Side-chain preferences of an antibody Fv modelled against a PaaI family thioesterase

The starting design is an antibody Fv that sits across several strands and their adjoining loops in a PaaI family thioesterase from Luteococcus. All structures are computed, and every effect on binding is a judgement drawn from a prediction of the interface, not a measurement.

The target sequence, possibly a single domain of the protein, is: MGFREHTGVIAEANAPVARVSTDDTAENASGGVHGGLIATLVDAAMGKAARLTTDDDAKVVTVQLSITYLNGAKPGDELVARAEVLKSSKNLALVTCEVHREGDDEHIAQAQATFAISHKD

The starting design is: VH: QVELVQSGAEVKKPGESLKISCKGSGYTFTNYGVGWVRQAPGKGLEWMGIISPLNSVTRYSPSFQGQVTISADKSISTAYLQWSSLKASDTAMYYCATFSYTSFSLQYWGQGTLVTVSS VL: DIALTQPASVSGSPGQSITISCTGTSSDVRRLVDVSWYQQHPGKAPKLMIYDVSKRPSGVSNRFSGSKSGNTASLTISGLQAEDEADYYCSSSGNRLNTLVFGGGTKLTVL

Here is the predicted structure of the unmutated complex.
Amino acid sequence: MGFREHTGVIAEANAPVARVSTDDTAENASGGVHGGLIATLVDAAMGKAARLTTDDDAKVVTVQLSITYLNGAKPGDELVARAEVLKSSKNLALVTCEVHREGDDEHIAQAQATFAISHKD
Amino acid sequence: QVELVQSGAEVKKPGESLKISCKGSGYTFTNYGVGWVRQAPGKGLEWMGIISPLNSVTRYSPSFQGQVTISADKSISTAYLQWSSLKASDTAMYYCATFSYTSFSLQYWGQGTLVTVSS
Amino acid sequence: DIALTQPASVSGSPGQSITISCTGTSSDVRRLVDVSWYQQHPGKAPKLMIYDVSKRPSGVSNRFSGSKSGNTASLTISGLQAEDEADYYCSSSGNRLNTLVFGGGTKLTVL
Repeated sequence: MGFREHTGVIAEANAPVARVSTDDTAENASGGVHGGLIATLVDAAMGKAARLTTDDDAKVVTVQLSITYLNGAKPGDELVARAEVLKSSKNLALVTCEVHREGDDEHIAQAQATFAISHKD
Repeated sequence: QVELVQSGAEVKKPGESLKISCKGSGYTFTNYGVGWVRQAPGKGLEWMGIISPLNSVTRYSPSFQGQVTISADKSISTAYLQWSSLKASDTAMYYCATFSYTSFSLQYWGQGTLVTVSS
Repeated sequence: DIALTQPASVSGSPGQSITISCTGTSSDVRRLVDVSWYQQHPGKAPKLMIYDVSKRPSGVSNRFSGSKSGNTASLTISGLQAEDEADYYCSSSGNRLNTLVFGGGTKLTVL
């Protein structure tokens, strides 16, 4: 069982979208959803966005990830992350992401990342 | 109860400017986007674009990029659609609707603003 | 962006089930996600009937159901009633964040 499976984060196959249903296992010391889970969620969505810019054979890896946590999420919340490529080249993708809570659409987090793209040969 | 109330019908001449409004109530205005949808007489729905009132970020459909301006004043829970120079082809019904960032759907709709552009 | 194709019209008799299709343009434009369906009666604003492919908003009859297979989404109306006569539009997310694309619409006639 991989790391993402343990977190419950599910990425869409062909869209820059990831989702997670949170429960008590996501709780941090303050009673909210752990920032690390939200980081996993945004990395999944943004990595998919970067993946969609290149060939299936290219390797896509996170180089830098920055997250601004705007509002707290609570265990039981359903979270949706959606990403967009701001700029890409053969070897890089610059990506942004928004996380919203289902139900009231509260803006939970905003993120940016840089992905490196490595090609065979 | 969530409500979007749009400004009244407009009759204009080609070349005139126009700004129509969409006022939201009964929900947290900055939690949702405001989408704009055009429907020409007897035609289908066309996505025009969105504003995110929290940060004023706009996105336009390619067909409408540069043709209209979408804006909002979150202090009065109001979004706007604006033309600098109307054309006869701008004659249509214009709807605003709440855009859900989690479902990518238009949940609550305004009543529509009919814009007629003729000589 | 993706283009969505719907039949121009469909018809059915009261009590029957009908299905309206919404097909994305090609496998290369495979972002038929976040599918929603809107009902529009003449002279009225559209109403959201289905979101996220198959979910119903509160207050929408369970006679309306949605599904997706491959690059085609479907709206099914069971137990067809005269009041179901309207135009129906599908939508999907576009290629850019916070964008939508609509299908061309389908006129449903109840005979």

Numbering is sequential along each chain, and antibody residues are marked heavy or light. Heavy N31 and Y32 in CDR-H1 and heavy S100, Y101 and T102 in CDR-H3 gather around an acidic target loop spanning E102 to E106. The light chain meets target N14 and A15 and the charged strand residues R19, R82, E84 and E98. Each mutant is built on the running best, initially this design, and compared with it.

Heavy Y101L sharply decreases predicted affinity. The tyrosine lies against target H100, while its backbone hydrogen bonds to target R82 and D105. The leucine mutant cannot be placed reliably, so its contacts are unknown, but a flat ring may be needed to seat CDR-H3.

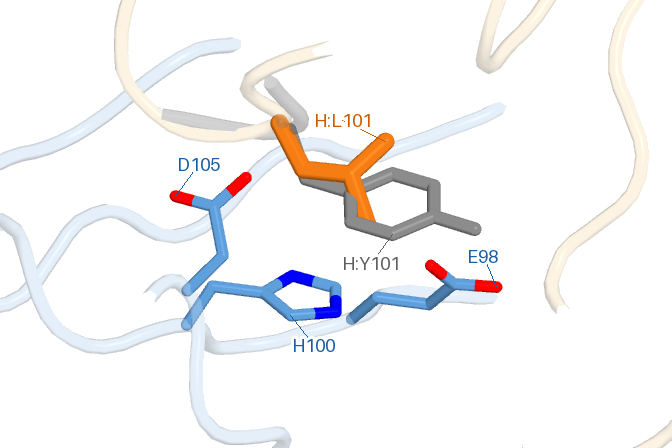
Heavy Y101L is shown with target E98, H100 and D105, with the old side chain gray, the new one orange and target residues blue. Only one of the repeated predictions is pictured each time, with dashes for its possible hydrogen bonds; the description keeps to bonds found in a majority of the models.

Heavy R59T + light K55A ranks worse than the running best. Heavy R59, in CDR-H2, gives up a salt bridge to target E84, and light K55, in CDR-L2, loses a glancing contact with target E102. Neither replacement engages the target, and heavy N31 also loses its hydrogen bond to target E106. The cost cannot be assigned to either mutation alone.

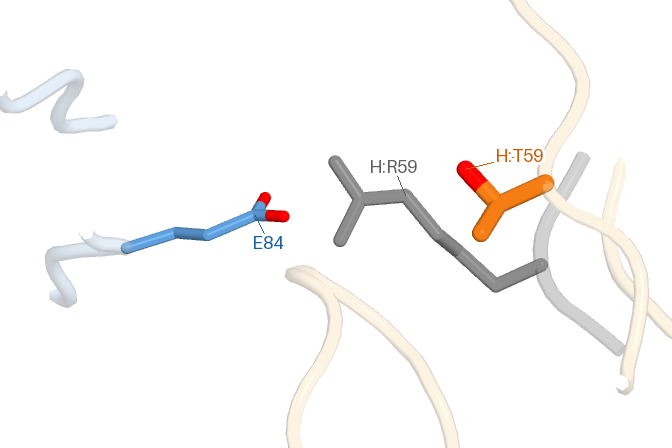
Heavy R59T is shown with target E84.

Light D34G, in CDR-L1, is predicted to be advantageous and is carried forward. The aspartate forms salt bridges with target R19 and R82, whereas glycine makes no lasting contact. Around it, heavy F104 gains packing against target V17, and target R82 exchanges a hydrogen bond to the heavy T102 backbone for one to light N98. Removing the side chain may let its neighbours settle in a way that outweighs the lost charge pairs.

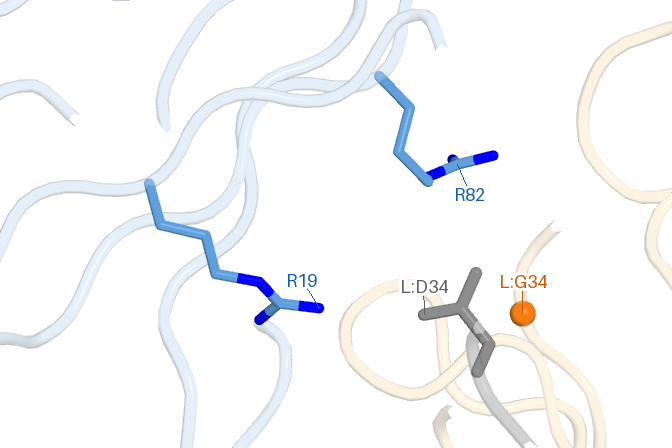
Light D34G is shown with target R19 and R82.

Heavy N31K leaves predicted binding essentially unchanged and is not retained. Asparagine hydrogen bonds to the backbone of target D104 and rests against D104 through E106, while lysine touches only D104. Heavy Y32 loses its contact with target D104, and target R82 shifts from light N98 to light S93 and G94. The added positive charge finds no salt bridge, despite the acidic surroundings.

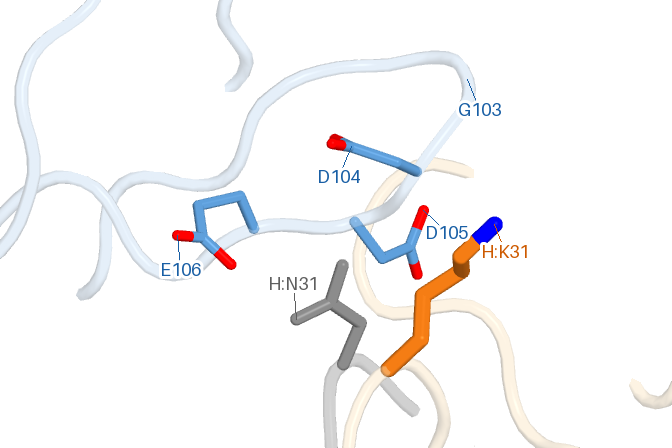
Heavy N31K is shown with target G103, D104, D105 and E106.

The calculation disfavors heavy N31R + heavy S100K. The arginine replaces the backbone hydrogen bond to target D104 with a salt bridge. The lysine trades serine's hydrogen bond to target D105 for salt bridges to E102 and D105 and a hydrogen bond to the G103 backbone. These apparent gains do not explain the result, although confining long, charged side chains may cost more in lost hydration and freedom than the pairing returns.

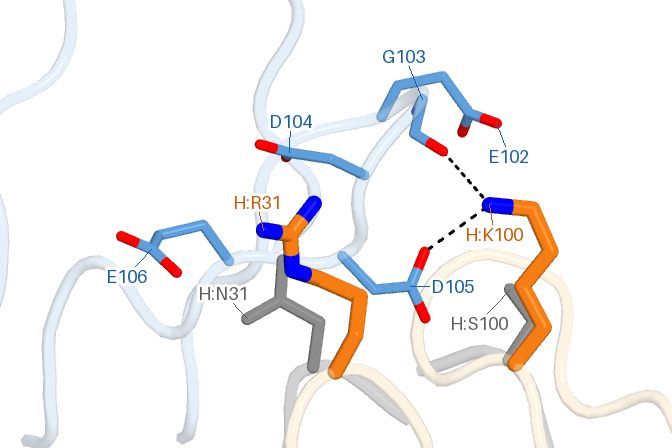
Heavy N31R + heavy S100K is shown with target E102 through E106.

Heavy F104R, in CDR-H3, is predicted to be tolerated, with no gain to displace the running best. Phenylalanine lies against target V17 and R82. Arginine instead pairs with target E12 but comes close to the positive R19, so attraction, repulsion and lost packing may roughly cancel.

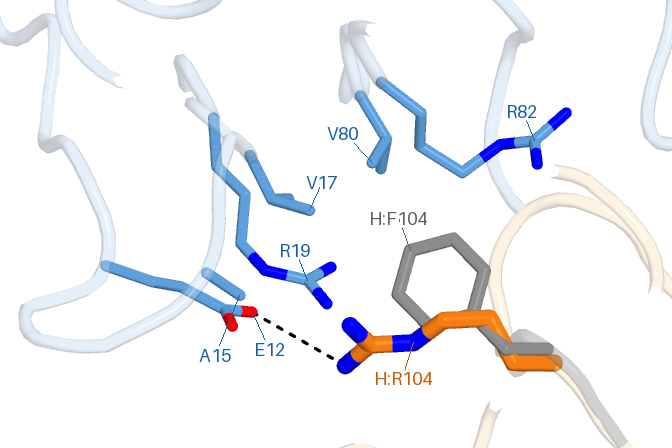
Heavy F104R is shown with target E12, A15, V17, R19, V80 and R82.

Heavy N31Q + heavy Y101F ranks level with the running best and is set aside. Glutamine keeps only a contact with target D104. Phenylalanine preserves the packing against target H100 and D105 and the backbone hydrogen bond to D105, though not that to R82. Taken with the leucine mutant, this suggests that the ring matters more than the hydroxyl at heavy position 101.

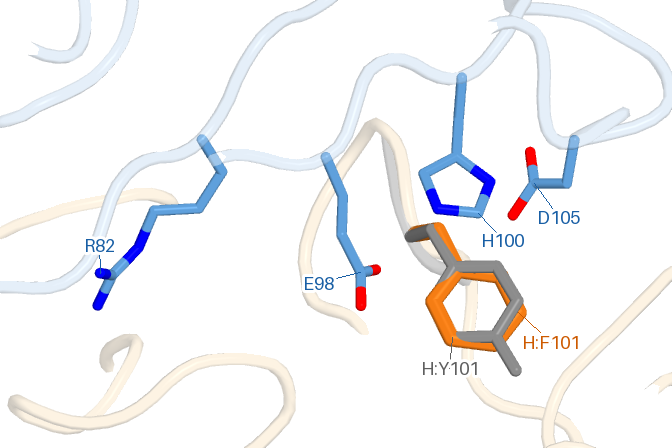
Heavy Y101F is shown with target R82, E98, H100 and D105.

With light R31E, predicted affinity increases, and the mutant becomes the running best. The CDR-L1 arginine has no stable partner, whereas glutamate rests against target N14 and hydrogen bonds to it. Target R82 also moves from light N98 to hydrogen bond with light S93 and the light G94 backbone. A carboxylate is a good acceptor for an asparagine amide, and the gains apparently outweigh its proximity to the negative target E12.

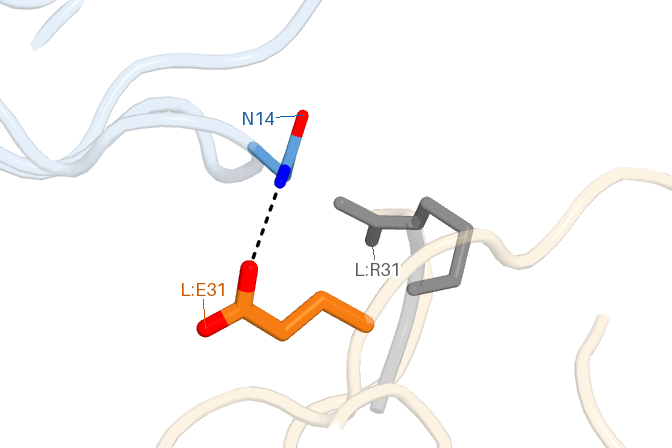
Light R31E is shown with target N14, with the old binder laid onto the new pose.

Predicted binding is weaker for heavy Y32M + light N98S. Methionine stays against target D105 but lacks tyrosine's contact with D104 and its hydrogen bond to the G103 backbone. In CDR-L3, light N98 by now hydrogen bonds to target E98, whereas the shorter serine only grazes target R82. Both mutations remove polar contacts without replacing them, and either could be responsible.

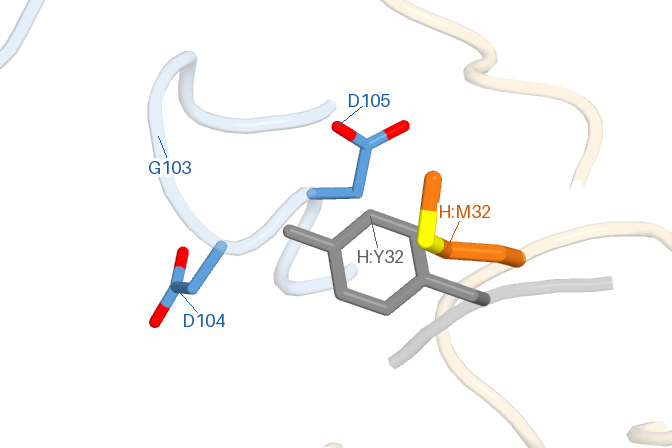
Heavy Y32M is shown with target G103, D104 and D105.

Heavy Y32K + heavy L54E is favored by the calculation, and both mutations are kept. Lysine gives up tyrosine's contacts with target G103 and D104 but forms a salt bridge with D105. In CDR-H2, glutamate maintains leucine's packing against target H107 and adds a hydrogen bond to it. Each new side chain complements its partner, though their contributions cannot be separated.

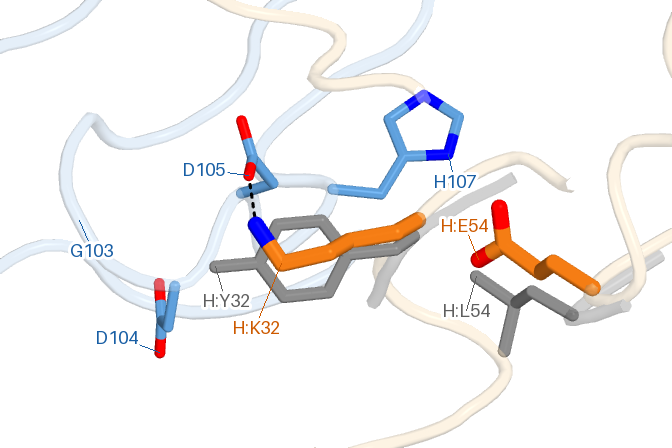
Heavy Y32K + heavy L54E is shown with target G103, D104, D105 and H107.

Heavy R59N makes no appreciable difference to predicted affinity, so arginine stays. The salt bridge to target E84 disappears, and asparagine forms nothing lasting in its place. That bridge therefore seems dispensable here, perhaps because light R96 also pairs with target E84.

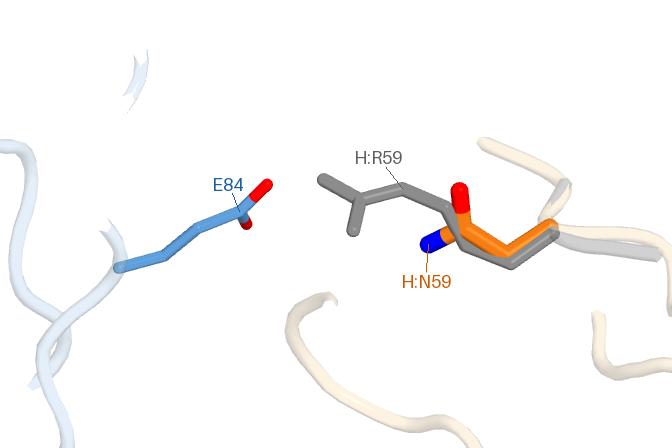
Heavy R59N is shown with target E84.

Heavy T102I is predicted to be severely damaging. Threonine nestles against target V80, H100, R101 and E102, and hydrogen bonds to D105 through both side chain and backbone. Isoleucine retains the packing but loses these hydrogen bonds. The likely penalty is a larger, nonpolar group pressed against a carboxylate that has lost its hydroxyl partner.

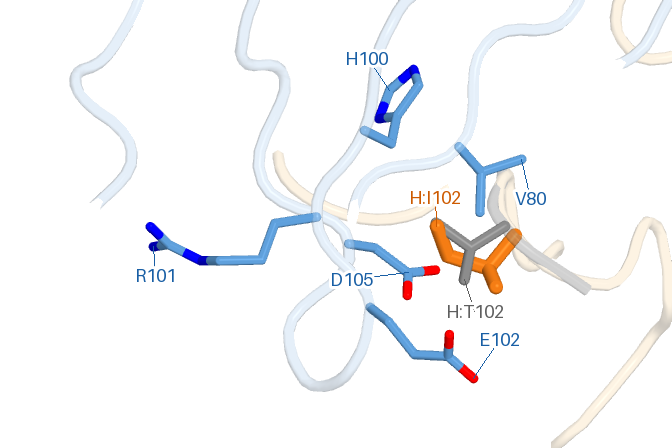
Heavy T102I is shown with target V80, H100, R101, E102 and D105.

Light V33I is neutral in the calculation and is not adopted. The larger CDR-L1 side chain extends valine's contact with target A15 to P16. Meanwhile, light R96 loses its salt bridge to target E84 and light R30 approaches the like-charged target R82, which may offset the extra packing.

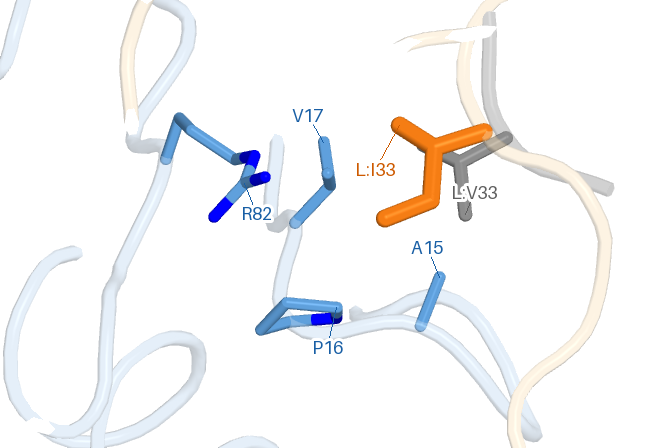
Light V33I is shown with target A15, P16, V17 and R82.

Predicted affinity decreases with heavy R59Y + heavy Q107K. Tyrosine merely brushes target E84 where arginine forms a salt bridge, and the CDR-H3 lysine loses glutamine's marginal contact with target D105. Light K55 gains a salt bridge to target E102, but light S93 and G94 release target R82. Since heavy R59N is tolerated, the missing arginine bridge alone is an unlikely cause, and neither mutation can be singled out.

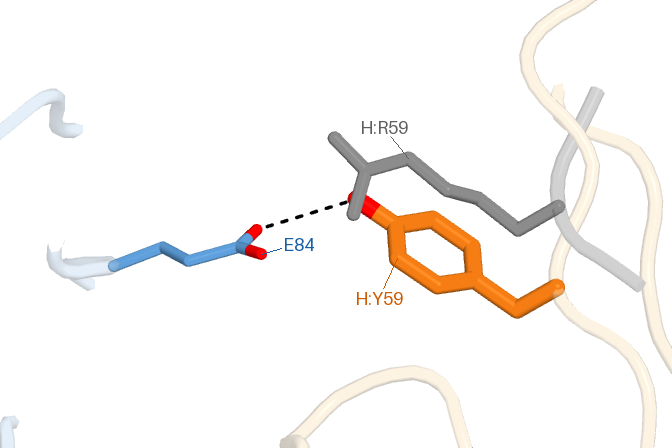
Heavy R59Y is shown with target E84.

The best design overall carries heavy Y32K + heavy L54E + light R31E + light D34G. It ranks far better than the starting design, and its interface is predicted with confidence.

Its sequence is: VH: QVELVQSGAEVKKPGESLKISCKGSGYTFTNKGVGWVRQAPGKGLEWMGIISPENSVTRYSPSFQGQVTISADKSISTAYLQWSSLKASDTAMYYCATFSYTSFSLQYWGQGTLVTVSS VL: DIALTQPASVSGSPGQSITISCTGTSSDVRELVGVSWYQQHPGKAPKLMIYDVSKRPSGVSNRFSGSKSGNTASLTISGLQAEDEADYYCSSSGNRLNTLVFGGGTKLTVL

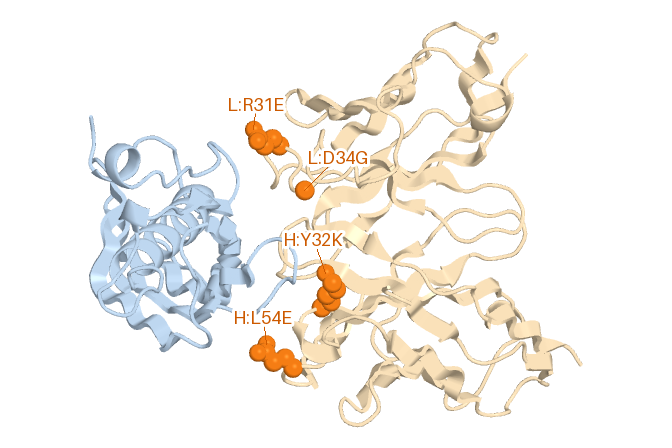
The whole final complex is shown with the target pale blue, the binder pale orange and the side chains that differ from the start as orange spheres.

Against this target, the predictions favor a binder anchored on target H100 and D105, with an aromatic ring at heavy 101 and a small hydrogen-bonding threonine at heavy 102. They favor lysine at heavy 32 together with glutamate at heavy 54, facing target D105 and H107 respectively. On the light chain, they prefer glutamate at 31 to engage target N14 and glycine at 34, with CDR-L3 holding target R82 and E84. Heavy 31, 59 and 104 and light 33 each accept some variation.

The changes most clearly to avoid are leucine at heavy 101 and isoleucine at heavy 102. The predictions also disfavor long basic side chains at heavy 31 and 100 together, and paired mutations that strip polar contacts without substitutes. Extra salt bridges alone are a poor guide to predicted binding on this charged surface, where the fit of each side chain appears to matter as much as its charge.